# Mutating a nanobody against a DUF4440 protein

The target is a DUF4440 domain-containing protein from Trichococcus ilyis.

Target sequence: MILQVYRKYHEYMVEKNTLALSVLLDDAFELVHMTGYAQTKNEWLDQIDAEAMRYYSSAEKDVTVSGRNDTATITGRNLVDARINGYRNTWRLQLEMEFLKRNGIWTIIYATASAY

Starting nanobody, numbered sequentially along the chain: QVQLQESGGGLVQAGGSLRLSCAASERLDSFKAIGWFRQGPGKEREFAAAIRYIGGFTYYADSVKGRFTISRDNDKNTVYLQMNSLKPDDTAVYYCAAVPKGGVLYRGDENNYAYWGQGTQVTVSS

A model of the two together, with the target as the first chain:
Amino acid sequence: MILQVYRKYHEYMVEKNTLALSVLLDDAFELVHMTGYAQTKNEWLDQIDAEAMRYYSSAEKDVTVSGRNDTATITGRNLVDARINGYRNTWRLQLEMEFLKRNGIWTIIYATASAY
Amino acid sequence: QVQLQESGGGLVQAGGSLRLSCAASERLDSFKAIGWFRQGPGKEREFAAAIRYIGGFTYYADSVKGRFTISRDNDKNTVYLQMNSLKPDDTAVYYCAAVPKGGVLYRGDENNYAYWGQGTQVTVSS
Repeated sequence: MILQVYRKYHEYMVEKNTLALSVLLDDAFELVHMTGYAQTKNEWLDQIDAEAMRYYSSAEKDVTVSGRNDTATITGRNLVDARINGYRNTWRLQLEMEFLKRNGIWTIIYATASAY
Repeated sequence: QVQLQESGGGLVQAGGSLRLSCAASERLDSFKAIGWFRQGPGKEREFAAAIRYIGGFTYYADSVKGRFTISRDNDKNTVYLQMNSLKPDDTAVYYCAAVPKGGVLYRGDENNYAYWGQGTQVTVSS
């Protein structure tokens, strides 16, 4: 269940499908980048739309799932090819994602990015 | 003005248990997270545990995982640190700290914590 949400997050991010991404993300979602900079949901989606953050591919390398009834965490390691504010690189990206189930629906409420 | 007040520190034998409390002067939903840091004799202050308000997610330093449990009581504006299987190396001043609602919670980085308590001494004897 949440593994599919994790995979759709990467798929929609690469496709620039911010409408579908918005459905996966809680309204209070924040993404903390490797630099420590925190983006709100709307901030991150706007930067994808504007191609200030453009994701070209994301290859899944390792995924660990843990959780209980209504909360879960995924630690995922992907190889991500992206151009961020004009600088293109391939990142060994670790995301630690926190999921919350509300009314039977899983959404991502928080993600922390680091290098692996 | 946010105030955090620790209690529950003291002397305990190795292998024993102790529960610390952190009473906040405001509702817990005014914080992104509340956590505990500790500073042992001659050591740098280090992250121990934190609890995020939304979702109640918990984070632990590797040195305390499986032995310490952070929890909260929203009605009492209080966060707890249950410390089990205590070792002499757990001897430290324990500080409660809070991340403001608009702040960042990242890797237990103490620079993200804007509000700090005065600390409570925990001493674990052999």

Nothing here was measured in a lab: every structure and every effect on binding is a model's prediction.

## Step 1: Val104→Arg/Tyr106→Phe

What happens when the nanobody's CDR3 loop gains a charge and loses a hydroxyl?

Prediction: Binding is essentially unchanged, and the starting design remains the parent sequence. Val104 packs against target Val32 and Ala38. The longer Arg gives up Val32 but reaches Tyr37, hydrogen-bonds to the Ala38 backbone and forms a salt bridge with Glu43 on a target helix. Phe106 keeps Tyr's contacts with target Val32 and Gly36 but loses Thr112. The gains and losses may cancel.

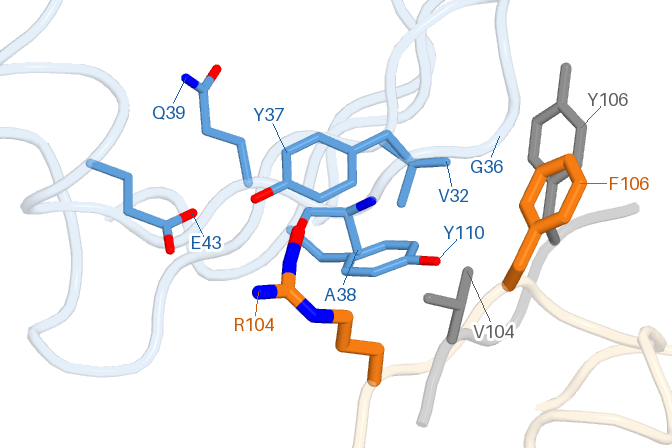
Val104→Arg/Tyr106→Phe near target Val32, Gly36, Ala38 and Glu43, with old side chains gray, new ones orange and target residues blue. Each close-up shows one of several predicted models, with close polar atoms joined by dashes; a bond that most other predictions lack is treated as absent in the text.

## Step 2: Ile54→Leu/Leu105→Phe/Tyr106→Asn

How does a reshaped CDR2 side chain fare alongside moving CDR3's ring one position earlier?

Prediction: This is a large predicted gain, and all three mutations enter the parent sequence. Ile54 only grazes the target, whereas Leu settles against its Leu100 and Ile109. Phe105 keeps the backbone hydrogen bond to target Tyr110 and adds packing against that residue. Asn106 makes lighter contact than Tyr did, and Val104 loses target Val32. Better hydrophobic fit at 54 and 105 plausibly outweighs those losses, though no single mutation can be credited.

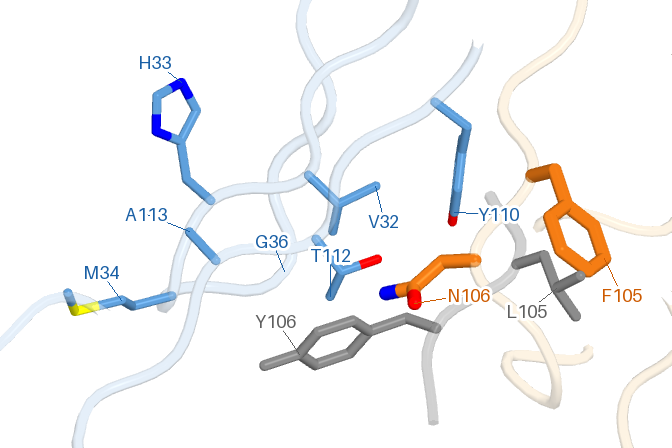
Tyr106→Asn and Leu105→Phe with target Val32, Gly36, Tyr110 and Thr112.

## Step 3: Leu54→Tyr/Phe57→Gly

Can CDR2 take on a ring at 54 while giving one up at 57?

Prediction: The variant falls far behind in the prediction, and the model cannot place it reliably. In the parent, Phe57 covers Thr71, Glu98 and Ile109 on the target's strands. Gly has no side chain to do that job, and Tyr may be too bulky for Leu54's spot.

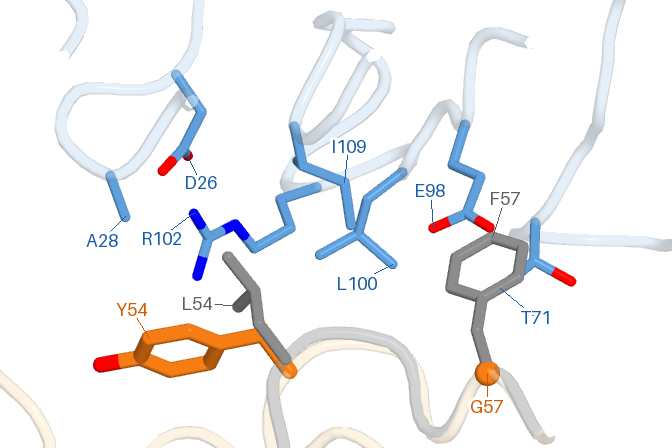
Leu54→Tyr/Phe57→Gly overlaid on the parent's pose, near target Thr71, Glu98, Leu100 and Ile109.

## Step 4: Arg52→Lys/Leu54→Met/Tyr59→Trp/Phe105→Trp

What if each of these residues is swapped for a chemical relative?

Prediction: The result is a much poorer predicted binder. Lys52 preserves Arg's salt bridge with target Glu98 but not its packing on Tyr110. Trp59 abandons Tyr's hydrogen bond and packing with Glu98 and leans on target Glu96. Met54 and Trp105 retain their predecessors' contacts, with Met adding target Asp26, so suspicion falls mainly on 52 and 59.

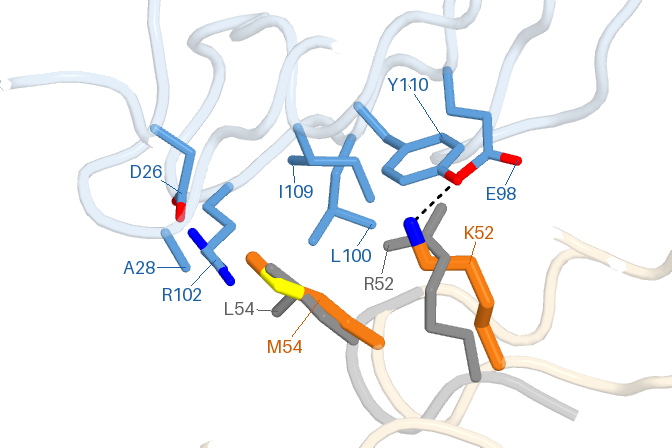
Leu54→Met and Arg52→Lys with target Asp26, Glu98, Leu100 and Tyr110.

## Step 5: Arg52→Leu/Gly55→Arg/Phe105→Gly/Asn106→Ser

What comes of relocating an Arg within CDR2 and shrinking two CDR3 side chains?

Prediction: A large predicted loss follows, with no trustworthy binding pose. Leu52 cannot form Arg's salt bridge with target Glu98, and Gly105 removes the ring that lies on target Tyr110. Arg55 also adds bulk where Gly skims target Thr71, Leu100 and Ile109. Any of these could contribute.

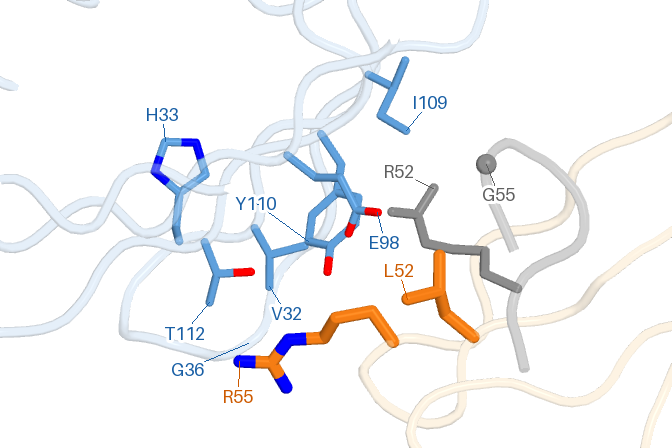
Arg52→Leu and Gly55→Arg, in a view including target Glu98, Ile109 and Tyr110.

## Step 6: Leu54→Asp/Gly103→His/Val104→Tyr/Asn106→Met

How do an acid in CDR2 and larger side chains in CDR3 fare together?

Prediction: They come out far behind in the prediction, and the docking is uncertain. Asp54 puts a charge where Leu meets the hydrophobic target residues Leu100 and Ile109, probably a poor match. The CDR3 mutations add volume near target Glu30, Ala38 and Val32, but their effects cannot be separated.

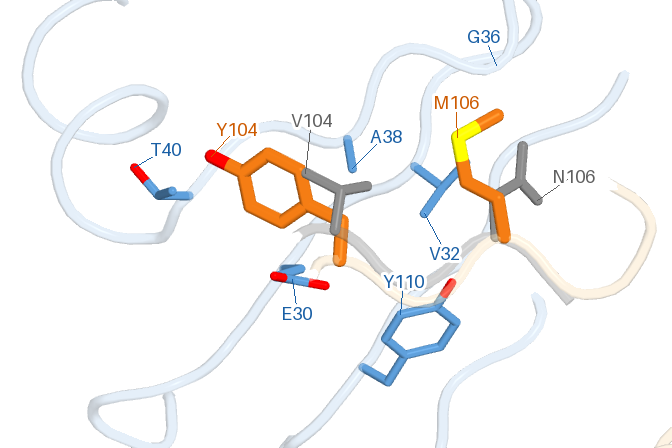
Val104→Tyr and Asn106→Met with target Val32, Gly36 and Ala38.

## Step 7: Arg52→Glu/Phe57→Lys/Phe105→Met

What does a charge reversal do when paired with flexible replacements for two rings?

Prediction: Predicted binding drops sharply, and no convincing complex emerges. In the parent's pose, Glu52 would face target Glu98, turning attraction into repulsion. Lys57 and Met105 also lack the flat surfaces that the Phe residues present to target Ile109 and Tyr110.

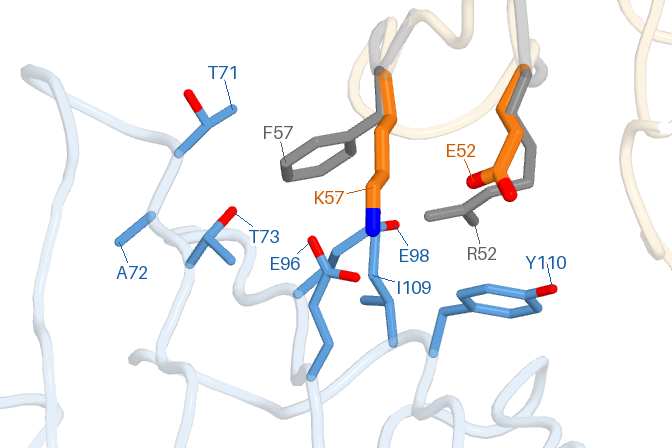
Phe57→Lys and Arg52→Glu superimposed on the parent's pose, beside target Thr71, Glu98 and Ile109.

## Step 8: Arg52→Phe/Leu54→His/Asn106→Thr

How does the design respond to two new rings in CDR2 and a branched residue in CDR3?

Prediction: It is a far poorer predicted binder, with no dependable pose. Phe52 offers no polar group in place of Arg's link to target Glu98, while His54 is more polar than the Leu resting on target Leu100 and Ile109. Thr106 replaces a residue with only faint contacts, so the CDR2 mutations seem likelier causes.

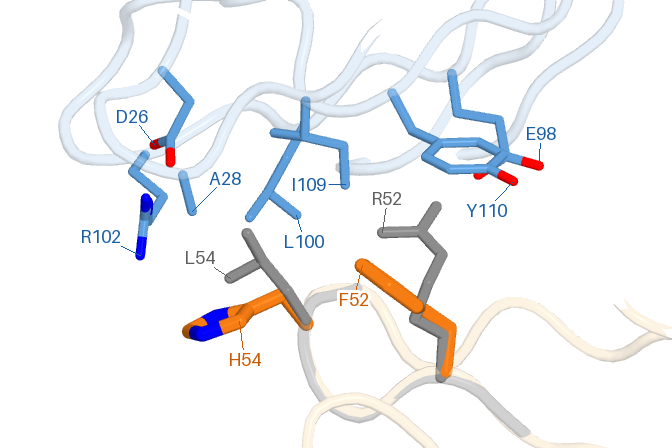
Leu54→His and Arg52→Phe placed on the parent's pose, with target Glu98, Leu100, Ile109 and Tyr110.

## Step 9: Arg52→Tyr/Gly103→Asp

What happens with a hydroxyl-bearing ring in CDR2 and an acid in CDR3?

Prediction: The pair comes out far ahead in the prediction and joins the parent sequence. Position 52 gives up its salt bridge with target Glu98, but Tyr hydrogen-bonds to Glu30 and packs against Ile109 as well as Tyr110. A ring with a polar tip appears to suit this mixed surface. Asp103, like Gly, only brushes target Glu30, so its contacts do not reveal its share.

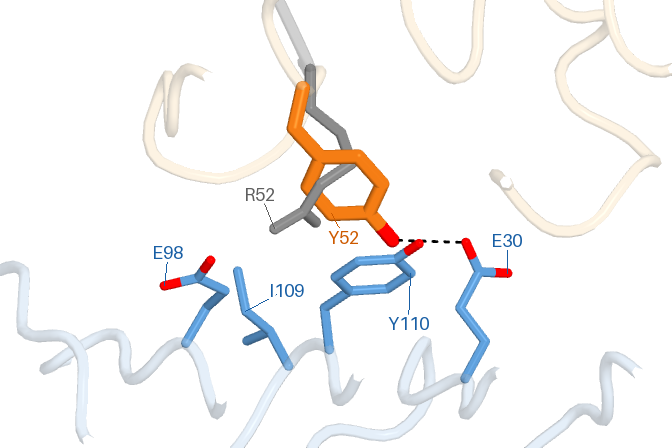
Arg52→Tyr among target Glu30, Glu98, Ile109 and Tyr110.

## Step 10: Leu54→Phe/Phe57→Lys/Phe105→Ile

Can Phe move into position 54 while leaving 57 and 105?

Prediction: This brings a large predicted loss and an unresolved pose. Leu54 and Phe57 both pack on target Ile109 in the parent, so the variant alters that patch from both sides and introduces a charge. Ile105 removes the ring against target Tyr110, and its branching might disturb the backbone hydrogen bonds to Glu30 and Tyr110.

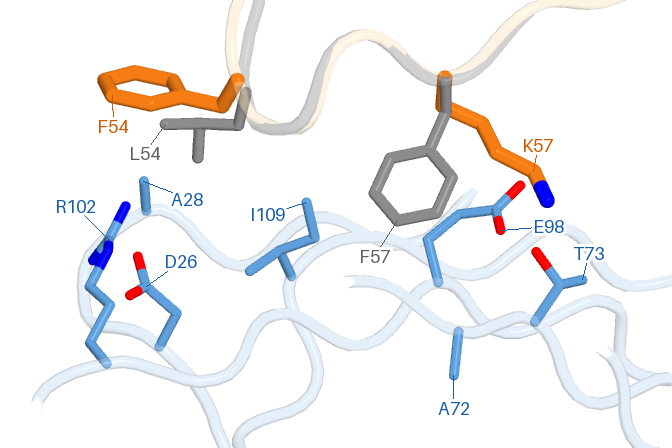
Phe57→Lys and Leu54→Phe laid over the parent's pose, near target Ala72, Glu98 and Ile109.

## Step 11: Lys32→Ser/Tyr52→Arg

What if CDR1 loses a positive charge while CDR2 regains one?

Prediction: The variant is a much poorer predicted binder. The nanobody's Lys32 packs against target Glu30 and forms a salt bridge with it, whereas the short Ser hardly reaches it. Arg52 recovers the bridge to target Glu98 but lacks Tyr's hydrogen bond to Glu30. Both side-chain bonds to Glu30 thus disappear, a likely reason for the drop.

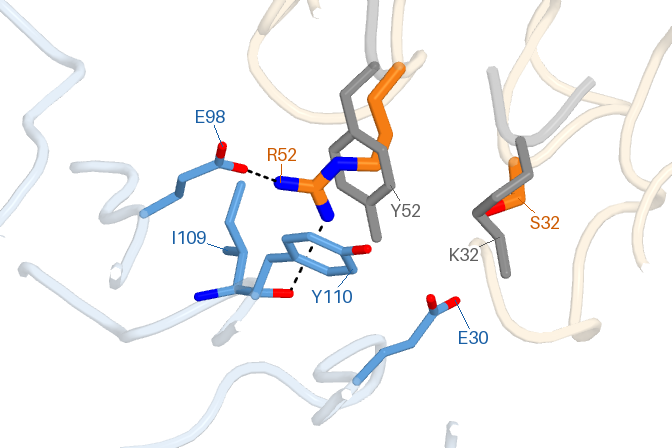
Tyr52→Arg and Lys32→Ser with target Glu30, Glu98 and Tyr110.

## Step 12: Tyr52→Phe/Phe57→Asn/Phe105→Tyr

What follows from shifting a hydroxyl from 52 to 105 and making 57 polar?

Prediction: The design lands far behind in the prediction, and its placement is unreliable. Phe52 cannot make Tyr's hydrogen bond to target Glu30, and the small Asn57 is unlikely to cover target Thr71, Glu98 and Ile109 as Phe does. Whether 105 tolerates a hydroxyl remains open.

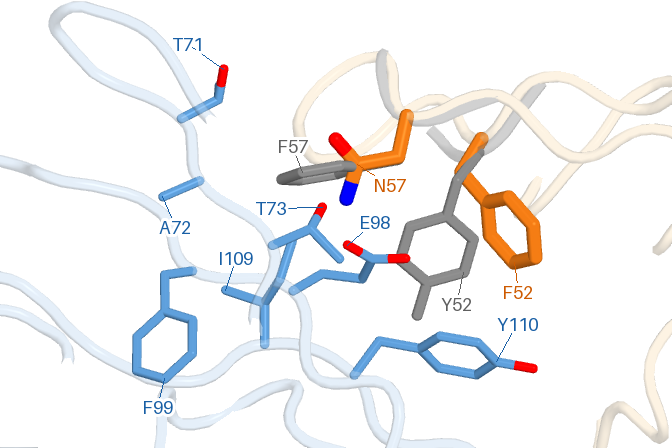
Phe57→Asn and Tyr52→Phe overlaid on the parent's pose, with target Thr71, Glu98, Ile109 and Tyr110.

## Step 13: Ile34→Val/Tyr52→Arg

How does Arg52 fare when its companion is a small trim in CDR1?

Prediction: There is a clear predicted loss, though milder than in step 11. Neither Ile34 nor Val34 touches the target consistently. Arg52 packs on target Tyr110 but loses Tyr's contacts with Glu30 and Ile109, and this time forms no bridge to Glu98. Position 52 is the likelier cause.

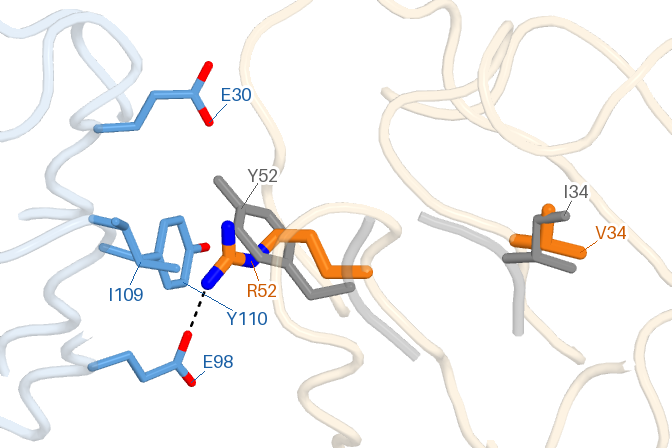
Tyr52→Arg/Ile34→Val with target Glu30, Glu98, Ile109 and Tyr110.

## Step 14: Tyr52→His/Phe57→Leu/Arg107→Lys

What do somewhat smaller side chains do across CDR2 and CDR3?

Prediction: They give a large predicted loss, and the model finds no pose it trusts. His52 may not reach target Glu30 as Tyr does, and Leu57 offers less packing surface than Phe. Lys107 keeps the charge that Arg uses to pair with target Glu96, but with a different shape and reach.

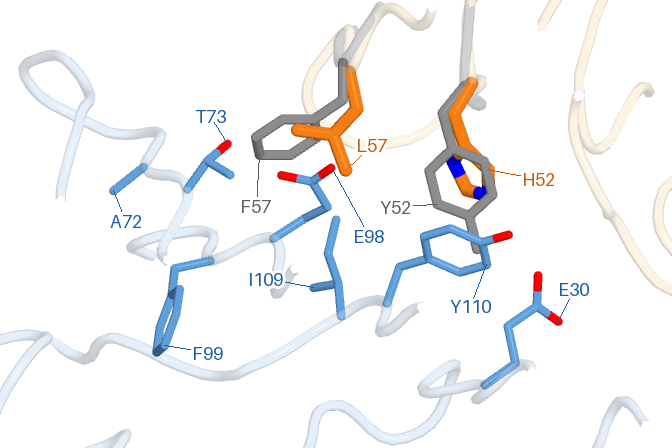
Phe57→Leu and Tyr52→His set on the parent's pose, near target Glu30, Glu98 and Ile109.

## Step 15: Lys32→Ser/Tyr52→Arg/Tyr53→Leu

Does an aliphatic residue at CDR2 position 53 alter the picture from step 11?

Prediction: This version also falls far behind the parent in the prediction. Ser32 again forfeits the salt bridge with target Glu30, and Arg52 trades Glu30 for Glu98, also losing Ile109. Leu53 drops Tyr's faint touch on target Ala28, and the nanobody's Tyr59 slips off target Tyr110. The repeated loss supports a role for Lys32.

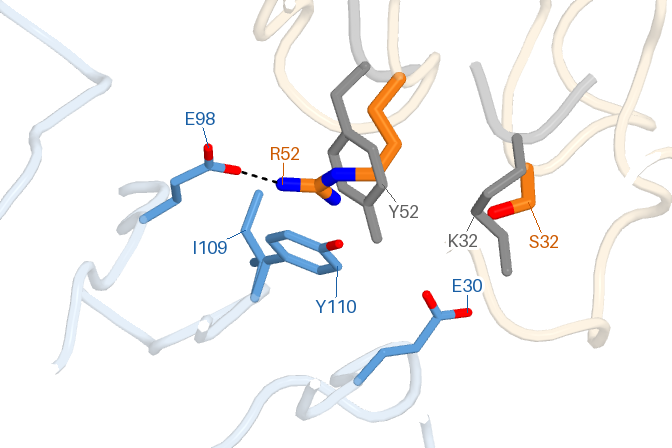
Tyr52→Arg and Lys32→Ser beside target Glu30, Glu98 and Ile109.

## Step 16: Ile34→Val/Val104→Arg

What happens when the CDR1 trim accompanies a long, basic side chain in CDR3?

Prediction: The variant roughly ties with the parent sequence, which is retained. Val104 packs on target Glu30 and Ala38. Arg instead engages Tyr37, the Ala38 backbone and Glu43, much as in step 1. Meanwhile, target Glu30 loses Lys32's packing and Tyr52's hydrogen bond, which may offset the new bonds. Val34 still makes no lasting contact.

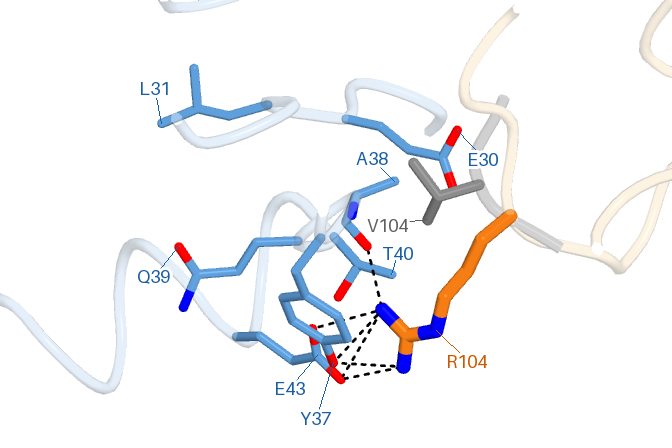
Val104→Arg with target Glu30, Tyr37, Ala38 and Glu43.

## Step 17: Gly55→Pro/Phe105→Trp/Asn106→Tyr/Arg107→Ser

How does a stiffer CDR2 combine with a more aromatic, less positive CDR3?

Prediction: The outcome is a far poorer predicted binder whose pose is in doubt. Ser107 cannot maintain Arg's salt bridge with target Glu96, and Pro55 may forbid a loop shape that Gly allows. Trp105 and Tyr106 have each appeared in a docked design, although together they could crowd target Val32 and Tyr110.

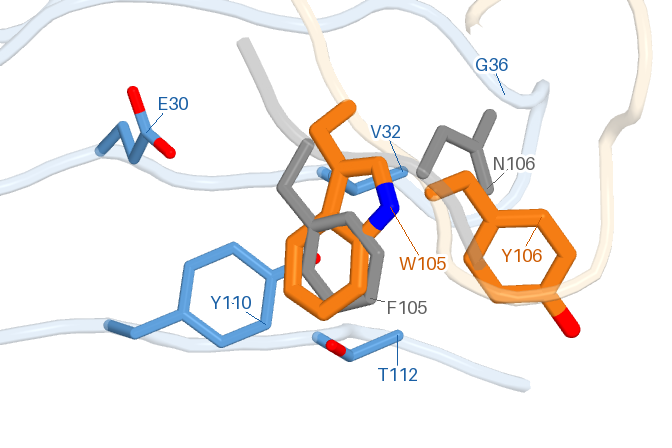
Phe105→Trp and Asn106→Tyr superimposed on the parent's pose, by target Val32, Gly36 and Tyr110.

## Step 18: Tyr52→Arg/Tyr53→Trp/Asp103→Gly/Val104→Arg

What comes of restoring the original residues at 52 and 103 while enlarging their neighbors?

Prediction: This is a clear predicted gain, and all four mutations are kept. Arg52 swaps the hydrogen bond to target Glu30 for the Glu98 salt bridge, while still packing on Ile109 and Tyr110. Arg104 reaches beyond Val's contacts to hydrogen-bond with target Tyr37 and the Ala38 backbone and pair with Glu43. Gly103 stays marginal, and Trp53 has no stable contact. Since Arg104 also features in two ties, the combination seems to matter, and the contacts do not fully explain why.

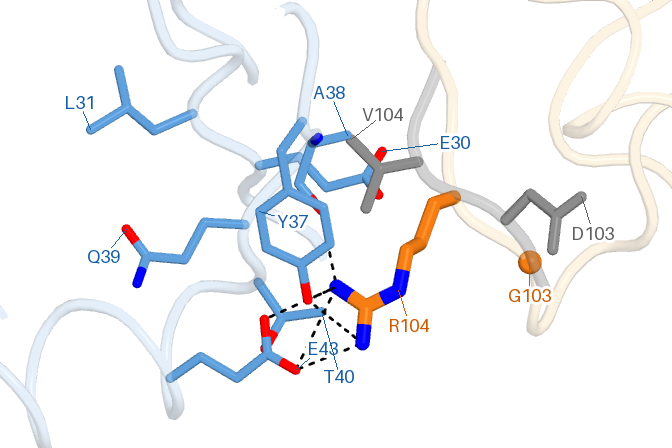
Val104→Arg and Asp103→Gly with target Glu30, Tyr37, Ala38 and Glu43.

## The final design

Step 18 gives the best design overall, far ahead of the start in the prediction and with a confidently modelled interface. Its net mutations are Tyr53→Trp/Ile54→Leu/Val104→Arg/Leu105→Phe/Tyr106→Asn.

Final sequence: QVQLQESGGGLVQAGGSLRLSCAASERLDSFKAIGWFRQGPGKEREFAAAIRWLGGFTYYADSVKGRFTISRDNDKNTVYLQMNSLKPDDTAVYYCAAVPKGGRFNRGDENNYAYWGQGTQVTVSS

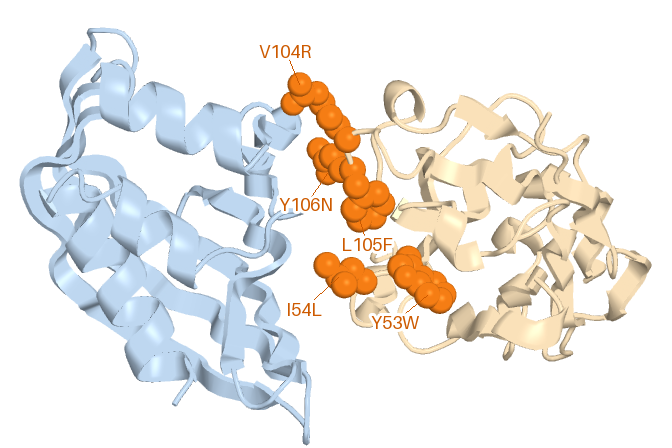
The final complex, with the target pale blue, the nanobody pale orange and side chains that differ from the start as orange spheres.

## What this target wants from a binder

The predictions favor hydrophobic packing on the target's strands: the binder's Leu54 against Leu100 and Ile109, Phe57 across Thr71, Ala72, Glu98 and Ile109, and Phe105 on Tyr110, with its backbone bonded to Glu30 and Tyr110.

They also favor partners for the target's glutamates. Binder Lys32 pairs with Glu30, Arg107 with Glu96, and Arg52 and Tyr59 with Glu98. Position 52 suits a large side chain with a polar tip, Arg or Tyr depending on the surrounding sequence. Arg104 can reach target Glu43, though that does not guarantee a predicted gain. At 106, a small Asn is enough to meet target Val32 and the Gly36 backbone.

The predictions disfavor shortening Lys32, replacing Phe57, putting polar residues at 54, stripping the ring from 105, or making 52 acidic or purely hydrophobic. Because these mutations always come in combinations, each warning is an inference from the pattern.